# Reading the interface between a minibinder and a NUDIX hydrolase

The site on this NUDIX hydrolase from Herpetosiphon poses a mixed chemical problem. Its largely helical surface sets hydrophobic side chains beside glutamines and positive charges, so a binder has to cover the oily part without leaving buried polar groups unpaired.

Target sequence: MATLRHTRYQVAIMDHDCLLLIRFASATTTFWLLPGGGREPDESENDCLIREAWEELGVRIVVEGLILHQQDQPDQTYQAFKTYRCRIIEGTPQPGYETINPNDPSAGIVEVGWVDLTAPETWPALIVNNLYTFKLLQQLRQSLGYV

Starting binder, a 73-residue minibinder: MDDAIVSVYQGNKVVKMSLEELEDELDEIKKYVKEKGQAAYVVIYRPDGSFEIYAFLYNPDTDEVYVLGDYYR

The two are predicted to dock like this:
Amino acid sequence: MATLRHTRYQVAIMDHDCLLLIRFASATTTFWLLPGGGREPDESENDCLIREAWEELGVRIVVEGLILHQQDQPDQTYQAFKTYRCRIIEGTPQPGYETINPNDPSAGIVEVGWVDLTAPETWPALIVNNLYTFKLLQQLRQSLGYV
Amino acid sequence: MDDAIVSVYQGNKVVKMSLEELEDELDEIKKYVKEKGQAAYVVIYRPDGSFEIYAFLYNPDTDEVYVLGDYYR
């Protein structure tokens, strides 16, 4: 039995009513998700979020607070997900240089984009047709007071 | 509950309605999904802050529409 990592720490960067997402792509798949990852040894949750934002987006952030904690929907890698509202204090977000999968060098973050949480009718088809991403965005809209 | 707010998502179209109105729209939602081969969603927000998401999905192998639901408290 593979050991699951406990928690994925996710960065919800807001600019007005728009939420920052990254697009992952590989040879076989592409989808939008929140920036984030698991903690390294001896790393605080706050330091994890700051590190992931730097690695994946090239920005410095401050962490403002926990807005969503999903404990009932484990995936193949993580048992739980914590999403924190964050604010950029330095830099312009762009896809990070990091290689995400050494067995597929073409895999990685290929795009950064903003979705307007007040206007779901404007969301790209790739987001609306991905059940995981659509459910995440609706949970975030509720948690942030947009519903 | 008569105070629930329903949002129906069909591509770029988002329409708000009541639960009573939703019952009358279910056949049209399923028809949209089958004809377009695209997902539709019904999101139900309740006054206590809970909500449900129903995804209407097309299975091209069976030519049928199926529904997956989730509840959030």

The binder lays a beta sheet across the target's hydrophobic Pro120, Val128, Leu131 and Phe134, and reaches its polar Lys135, Gln138, Gln139, Arg141 and Gln142. All structures and outcomes here are computed predictions, with no laboratory measurement behind them. Each trial changes the best binder so far, called the parent sequence, and is compared with it.

## The first strand and the middle of the sheet

When it comes to trial 1, Ser7Glu, predicted binding gets better. Ser7, on the first strand, has no stable contact with the target, whereas Glu7 forms a salt bridge with the target's Arg141. The longer, negative side chain probably helps by reaching that charge. The binder's Val43 also gains packing against target Gln138. Glu7 enters the parent sequence.

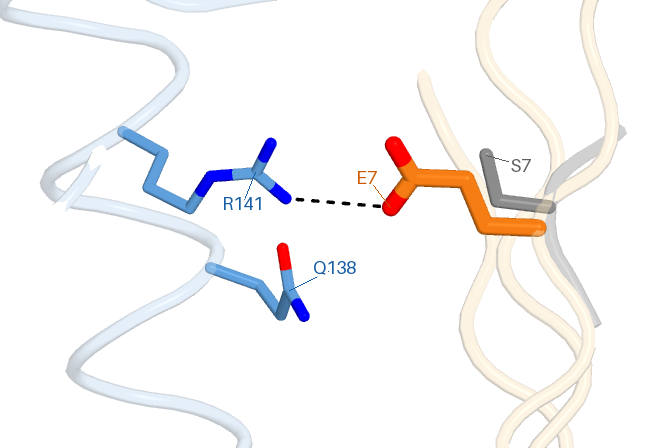
Ser7Glu near Gln138 and Arg141, with the old side chain gray, the new one orange and target residues blue. Throughout, dashed lines are the polar contacts of just the one model drawn; the description keeps to bonds found in a majority of the models.

The predicted effect of Val43Ile/Tyr45Leu, trial 2, is strongly negative, and no reliable bound structure emerges. On the parent's third strand, Val43 rests against target Phe134 and Gln138, while Tyr45 hydrogen-bonds to Gln138 and Arg141 and touches Val147. Leucine cannot make those bonds and isoleucine adds bulk, so either could be responsible.

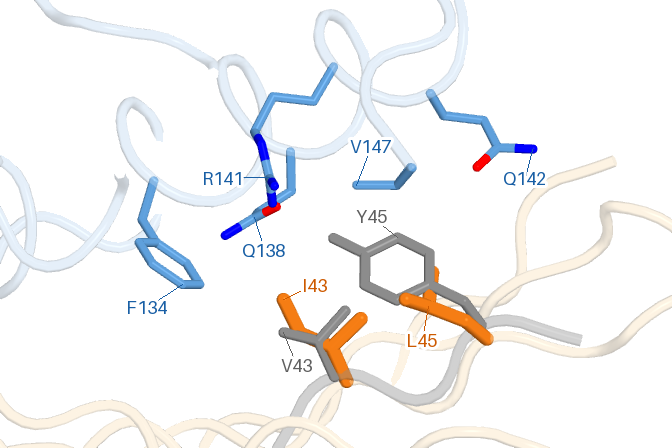
Val43Ile/Tyr45Leu beside target Phe134, Gln138, Arg141 and Val147.

Once Ile53Leu/Asp70Ala is in the sequence, in trial 3, predicted affinity is much lower and the binder's placement is uncertain. Ile53, on the fourth strand, lies against target Phe134, Lys135 and Gln138, and Asp70, on the fifth, forms a salt bridge with Lys135. Alanine offers the lysine no polar partner, a plausible cost that this pair cannot isolate.

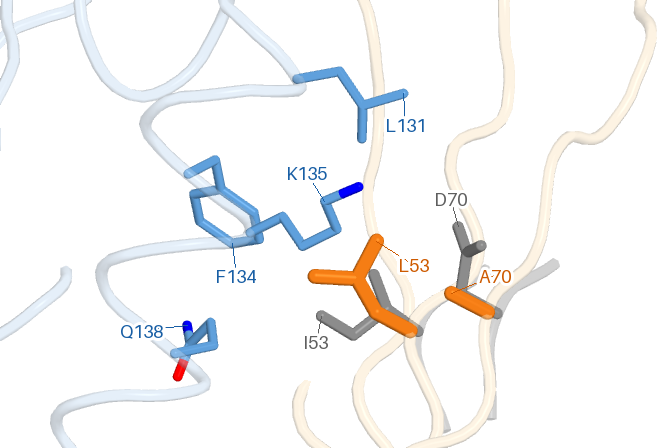
Ile53Leu/Asp70Ala beside target Leu131, Phe134, Lys135 and Gln138.

## The hydrophobic patch and the polar rim

Trial 4 concerns Glu20Lys/Tyr41Lys, and predicted binding worsens sharply, leaving no dependable model of the complex. Glu20 sits in the binder's helix with no lasting target contact. Tyr41, on the third strand, covers target Val128, Leu131 and Phe134 and hydrogen-bonds to the Val128 backbone. Putting a charge on that oily patch is the likelier cause.

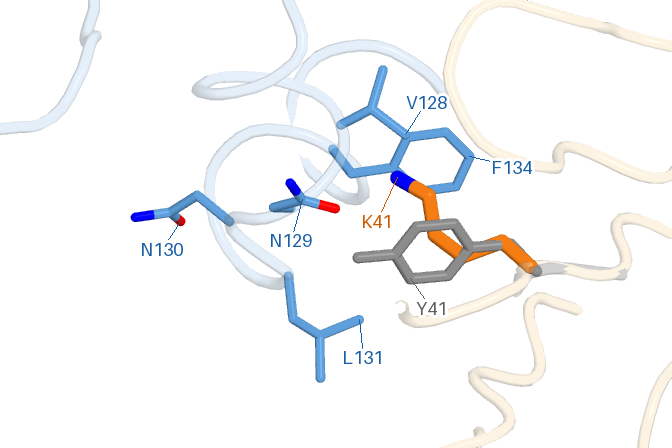
Tyr41Lys, laid onto the parent's pose, near target Val128, Leu131 and Phe134.

With Tyr72Glu included, the binder of trial 5 is expected to underperform the parent sequence badly. Tyr72, on the fifth strand, leans on the target's Gln139. The variant cannot be placed reliably, so the cause is an inference: a small charged group may be a poor substitute for the ring's broad surface.

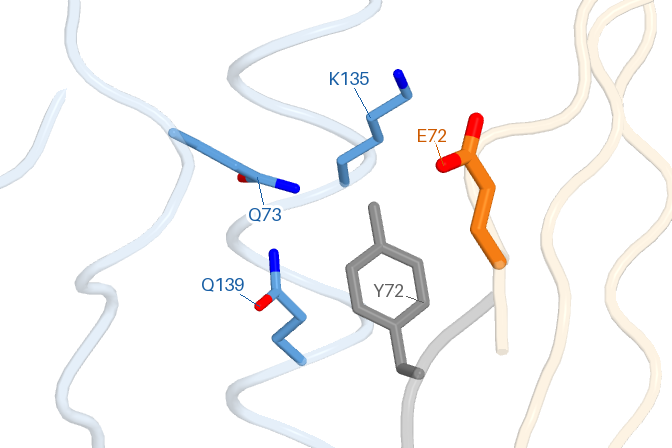
Tyr72Glu, laid onto the parent's pose, near target Gln73, Lys135 and Gln139.

Trial 6 modifies the binder through Glu7Gln/Tyr41Ala, and its predicted affinity falls. Gln7 trades the salt bridge with target Arg141 for a hydrogen bond. Ala41 keeps a contact with target Phe134 but loses Leu131 and Val128, including the backbone bond. Both losses may contribute.

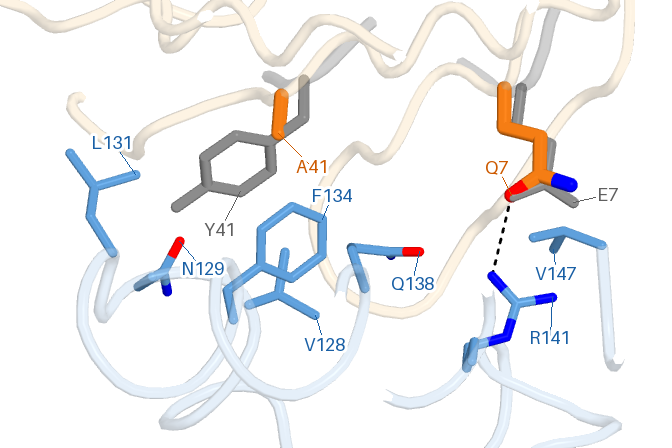
Glu7Gln/Tyr41Ala near target Val128, Leu131, Phe134 and Arg141.

As for Tyr45Trp/Phe51Trp in trial 7, modelled binding gets better. Trp45 gives up the tyrosine's hydrogen bonds and lies against target Gln138, Gln142 and Val147. Trp51, on the fourth strand, keeps the phenylalanine's partners, Gln138, Gln139 and Gln142. Broad rings may suit the flat glutamine amides, though neither change can be credited alone.

Elsewhere, the binder's Tyr72 gains a hydrogen bond to target Gln73, Val43 draws back from Phe134 and Gln138, and Ile53 loses contact with Gln138. Both tryptophans are carried forward.

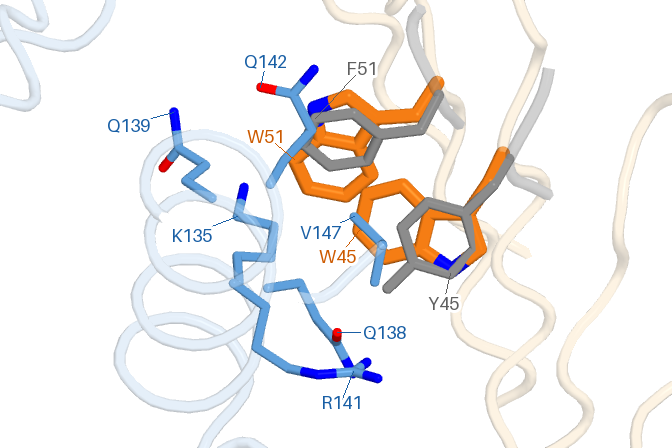
Tyr45Trp/Phe51Trp beside target Gln138, Gln139, Gln142 and Val147.

The computed effect of Glu7Leu/Tyr41Phe, trial 8, is heavily negative, with no trustworthy bound arrangement. Leucine cannot pair with the target's Arg141, and phenylalanine lacks the hydroxyl that bonds to the Val128 backbone. Both changes remove polar groups, and their shares of the loss are unknown.

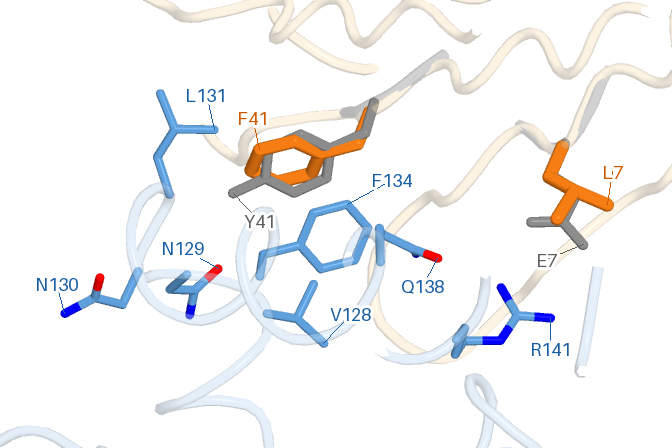
Glu7Leu/Tyr41Phe, laid onto the parent's pose, near target Val128, Phe134 and Arg141.

Once Val43Trp/Trp45Val is present, in trial 9, expected affinity is far lower and the binder has no well-defined placement. The swap moves the large ring to where valine only grazes target Phe134 and Gln138. It may crowd them, while Val45 is probably too short to cover Gln138, Gln142 and Val147.

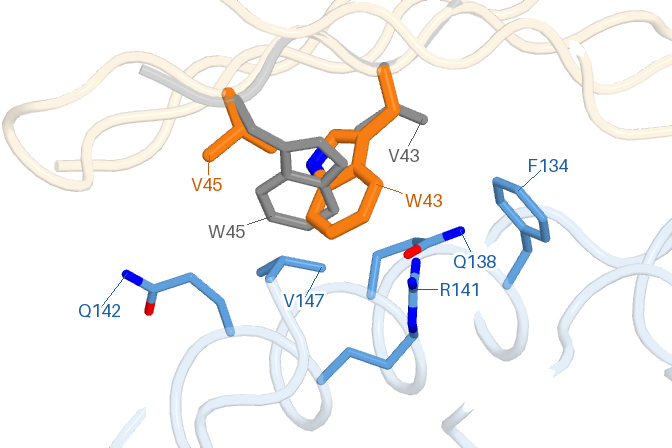
Val43Trp/Trp45Val, laid onto the parent's pose, near target Phe134, Gln138, Gln142 and Val147.

## The strands facing Phe134 and Gln138

In trial 10 the changes are Tyr9Gln/Val43Gln, and predicted binding worsens. Tyr9, on the first strand, packs against target Pro120 and Phe134 and hydrogen-bonds to Gln138 and Arg141. Gln9 keeps the packing but bonds to the Pro120 backbone instead. Gln43 adds a bond to Gln138 and closer contact with it and Phe134. These gains apparently fail to offset losing the tyrosine or placing amides beside a hydrophobic ring.

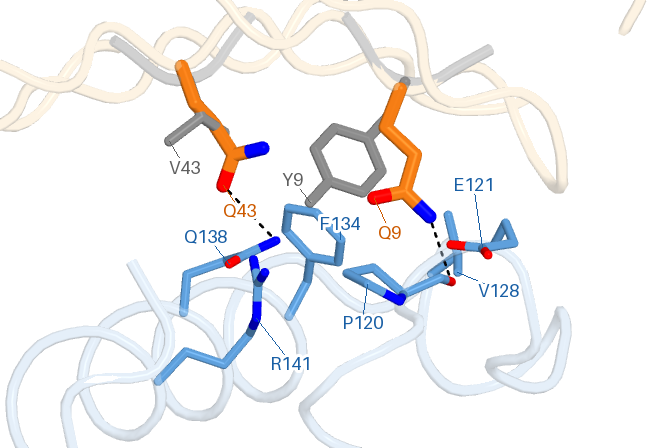
Tyr9Gln/Val43Gln near target Pro120, Phe134, Gln138 and Arg141.

Carrying Trp45Tyr/Tyr72Phe, the binder of trial 11 is predicted to fall far short of the parent sequence. Tyr45 regains a hydrogen bond to target Gln138 and keeps Val147, but loses the packing against Gln138 and Gln142. Phe72 touches target Lys135 and Gln139 but cannot bond to Gln73. The smaller ring at 45 and the missing hydroxyl at 72 are both candidate causes.

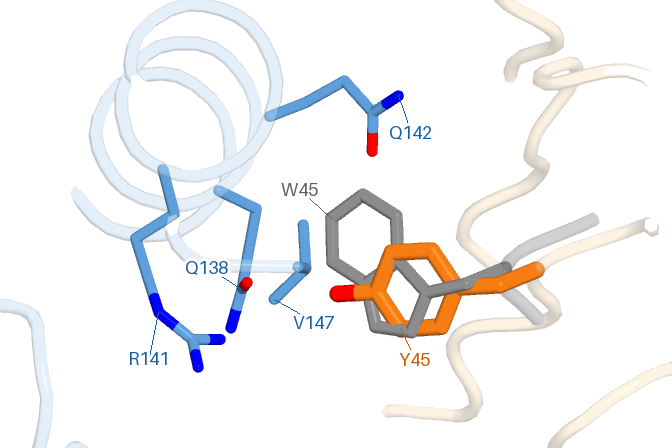
Trp45Tyr beside target Gln138, Arg141, Gln142 and Val147.

Through Glu7Asp/Ala55Pro, in trial 12, modelled affinity falls. Asp7 keeps the charge but makes no stable contact, apparently being too short to reach target Arg141. Pro55, on the fourth strand, touches target Leu131 as alanine does, but proline lacks a backbone NH and may disturb the sheet. The bond from binder Tyr72 to target Gln73 also disappears.

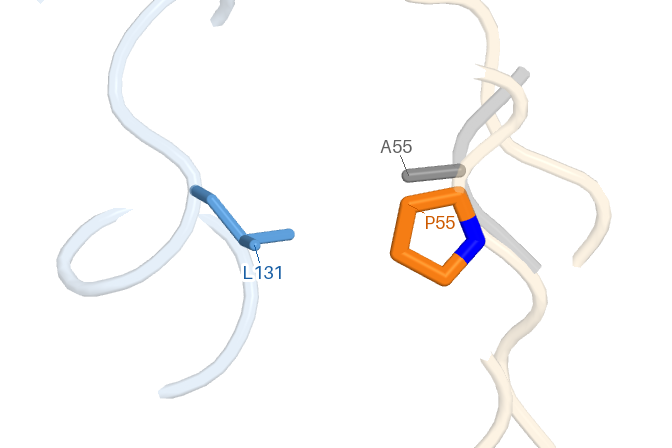
Ala55Pro beside target Leu131.

Turning to Tyr9Phe/Tyr41Ser in trial 13, predicted binding gets worse. Phe9 still meets target Pro120 and Phe134 but loses the bonds to Gln138 and Arg141. Ser41 reaches only Phe134, leaving Val128 and Leu131. Renewed packing by the binder's Val43 and a bond from Trp51 to target Gln142 do not appear to compensate.

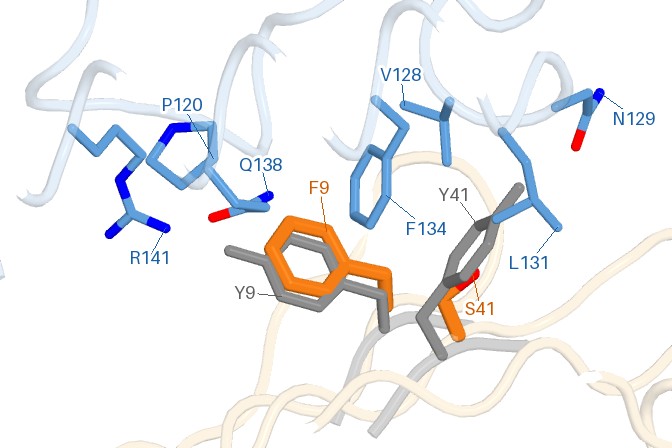
Tyr9Phe/Tyr41Ser near target Pro120, Val128, Leu131, Phe134, Gln138 and Arg141.

## The edges near Asn129 and Val147

The predicted effect of Ala39Ile/Leu68Glu, trial 14, is strongly positive. Neither original residue holds a contact with the target. Ile39, in a loop, now packs against target Asn129, while Glu68, on the fifth strand, only brushes Leu131. The added packing may help, but these modest contacts do not fully explain so large a gain, and neither change is tested alone. Both join the parent sequence.

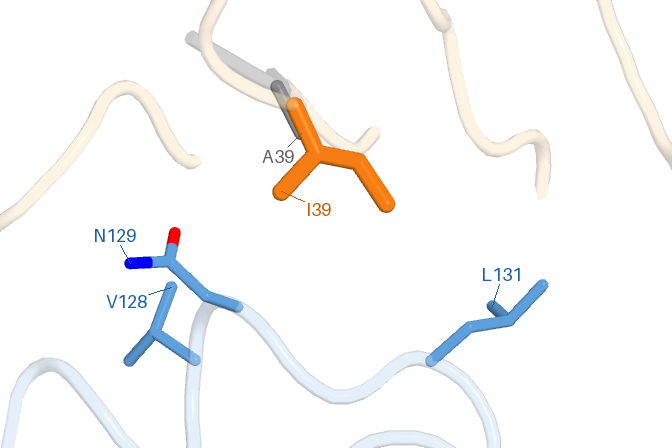
Ala39Ile beside target Val128, Asn129 and Leu131.

Once Trp45Arg is introduced, in trial 15, predicted affinity is about unchanged. Arg45 keeps the contact with target Val147 and hydrogen-bonds to Gln138 and Gln142, where tryptophan packs. Those bonds may balance the lost ring and the like charge of the target's nearby Arg141. The parent sequence keeps Trp45.

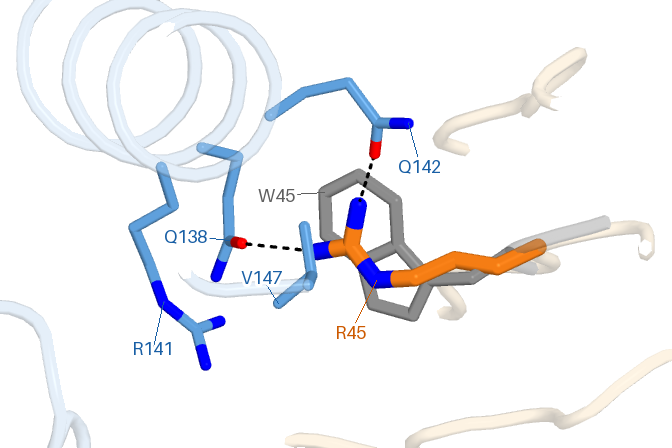
Trp45Arg beside target Gln138, Arg141, Gln142 and Val147.

## The surface around Leu131 and Lys135

Trial 16 brings Tyr41Asp/Tyr72Phe, and computed binding worsens greatly, with no reliable bound model. Aspartate would set a short, charged group against the target's Val128, Leu131 and Phe134, and Phe72 cannot hydrogen-bond to its Gln73. Either could be costly.

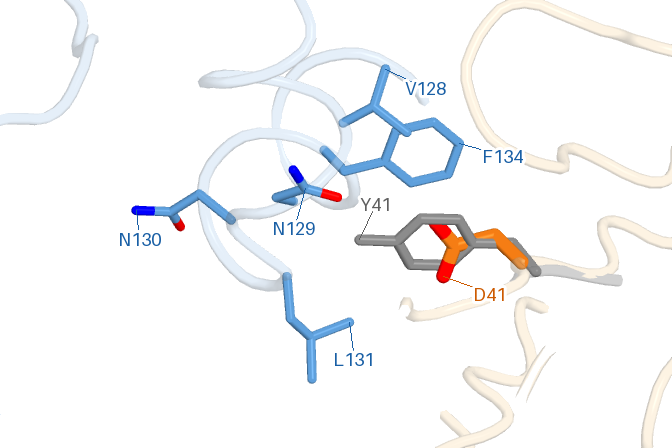
Tyr41Asp, laid onto the parent's pose, near target Val128, Leu131 and Phe134.

With Tyr41Lys alone, the binder of trial 17 is expected to trail the parent sequence by a wide margin. Lys41 nevertheless keeps the bond to the target's Val128 backbone and touches Val128, Leu131 and Phe134. Elsewhere, binder Tyr9 loses its bond to target Arg141, Trp51 trades packing on Gln142 for a hydrogen bond, and Val43 regains Phe134.

These shifts do not readily account for the size of the drop. A flexible, charged chain probably covers the patch less well than a neutral ring, even when it has the same neighbours.

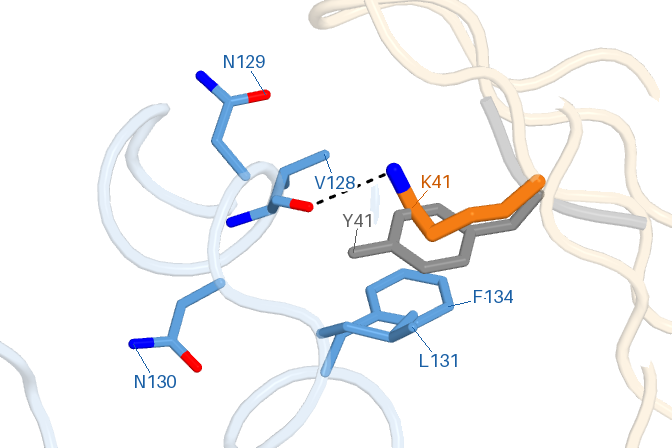
Tyr41Lys beside target Val128, Leu131 and Phe134.

Trial 18 alters the binder through Asp70Ser, and its predicted affinity holds roughly steady. A hydrogen bond to target Lys135 replaces the salt bridge, suggesting that a neutral polar partner is enough here. Asp70 stays in the parent sequence.

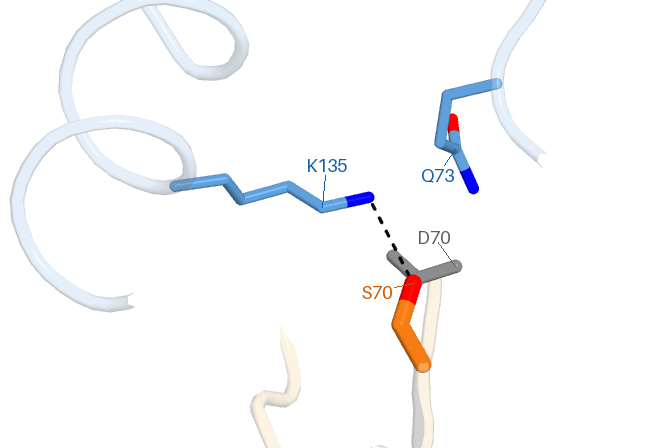
Asp70Ser near target Gln73 and Lys135.

When it comes to Ile53Leu in trial 19, modelled binding stays about where it was. Leucine meets target Phe134 and Lys135 as isoleucine does. The binder's Val14 and Val43 gain contacts with target Pro120 and Phe134 respectively, while its Gly49 loses a backbone bond to Gln142. Ile53 is retained. This tolerance points to Asp70Ala or the combination as the problem in trial 3, although the parent sequence has changed since then.

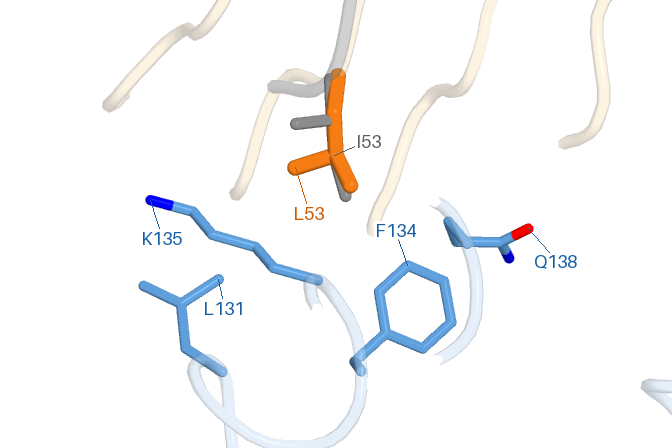
Ile53Leu beside target Leu131, Phe134, Lys135 and Gln138.

## What this target wants from a binder

The best design comes from trial 14 and carries Ser7Glu/Ala39Ile/Tyr45Trp/Phe51Trp/Leu68Glu. It is predicted to bind far better than the start, with a confidently modelled interface.

Final binder: MDDAIVEVYQGNKVVKMSLEELEDELDEIKKYVKEKGQIAYVVIWRPDGSWEIYAFLYNPDTDEVYVEGDYYR

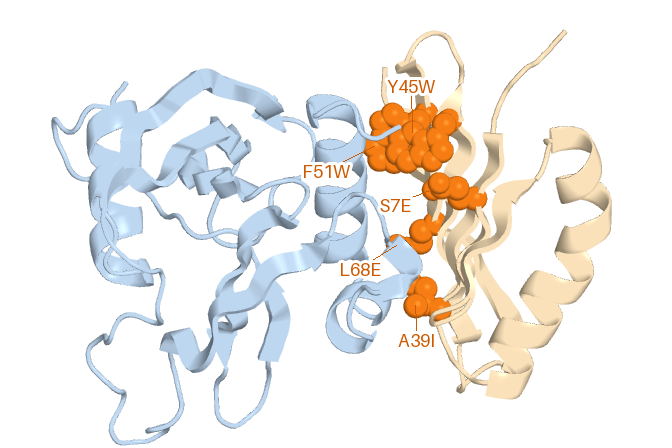
The whole final complex, with the target pale blue, the binder pale orange and the side chains that differ from the start as orange spheres.

The predictions favor aromatic rings that also carry a polar group. The binder's Tyr41 covers target Val128, Leu131 and Phe134 while bonding to the backbone, and every variant replacing it fares worse, although only lysine is tested alone. Tyr9 links target Pro120 and Phe134 to Gln138 and Arg141, and Tyr72 meets Gln139 and Gln73. Across the target's glutamines, tryptophans at 45 and 51 are favored as a pair, with arginine a comparable option at 45.

Around this core, the predictions favor glutamate at binder position 7, long enough to reach target Arg141, and Ile39 together with Glu68 near target Asn129 and Leu131. Position 53 accepts isoleucine or leucine, and position 70 accepts aspartate or serine opposite target Lys135.

The clearest things to avoid are lysine at 41 and glutamate at 72. Paired changes also argue, less directly, against removing the tyrosine hydroxyls, shortening or neutralizing Glu7, enlarging Val43, putting a small aliphatic residue at 45, or placing proline in the fourth strand.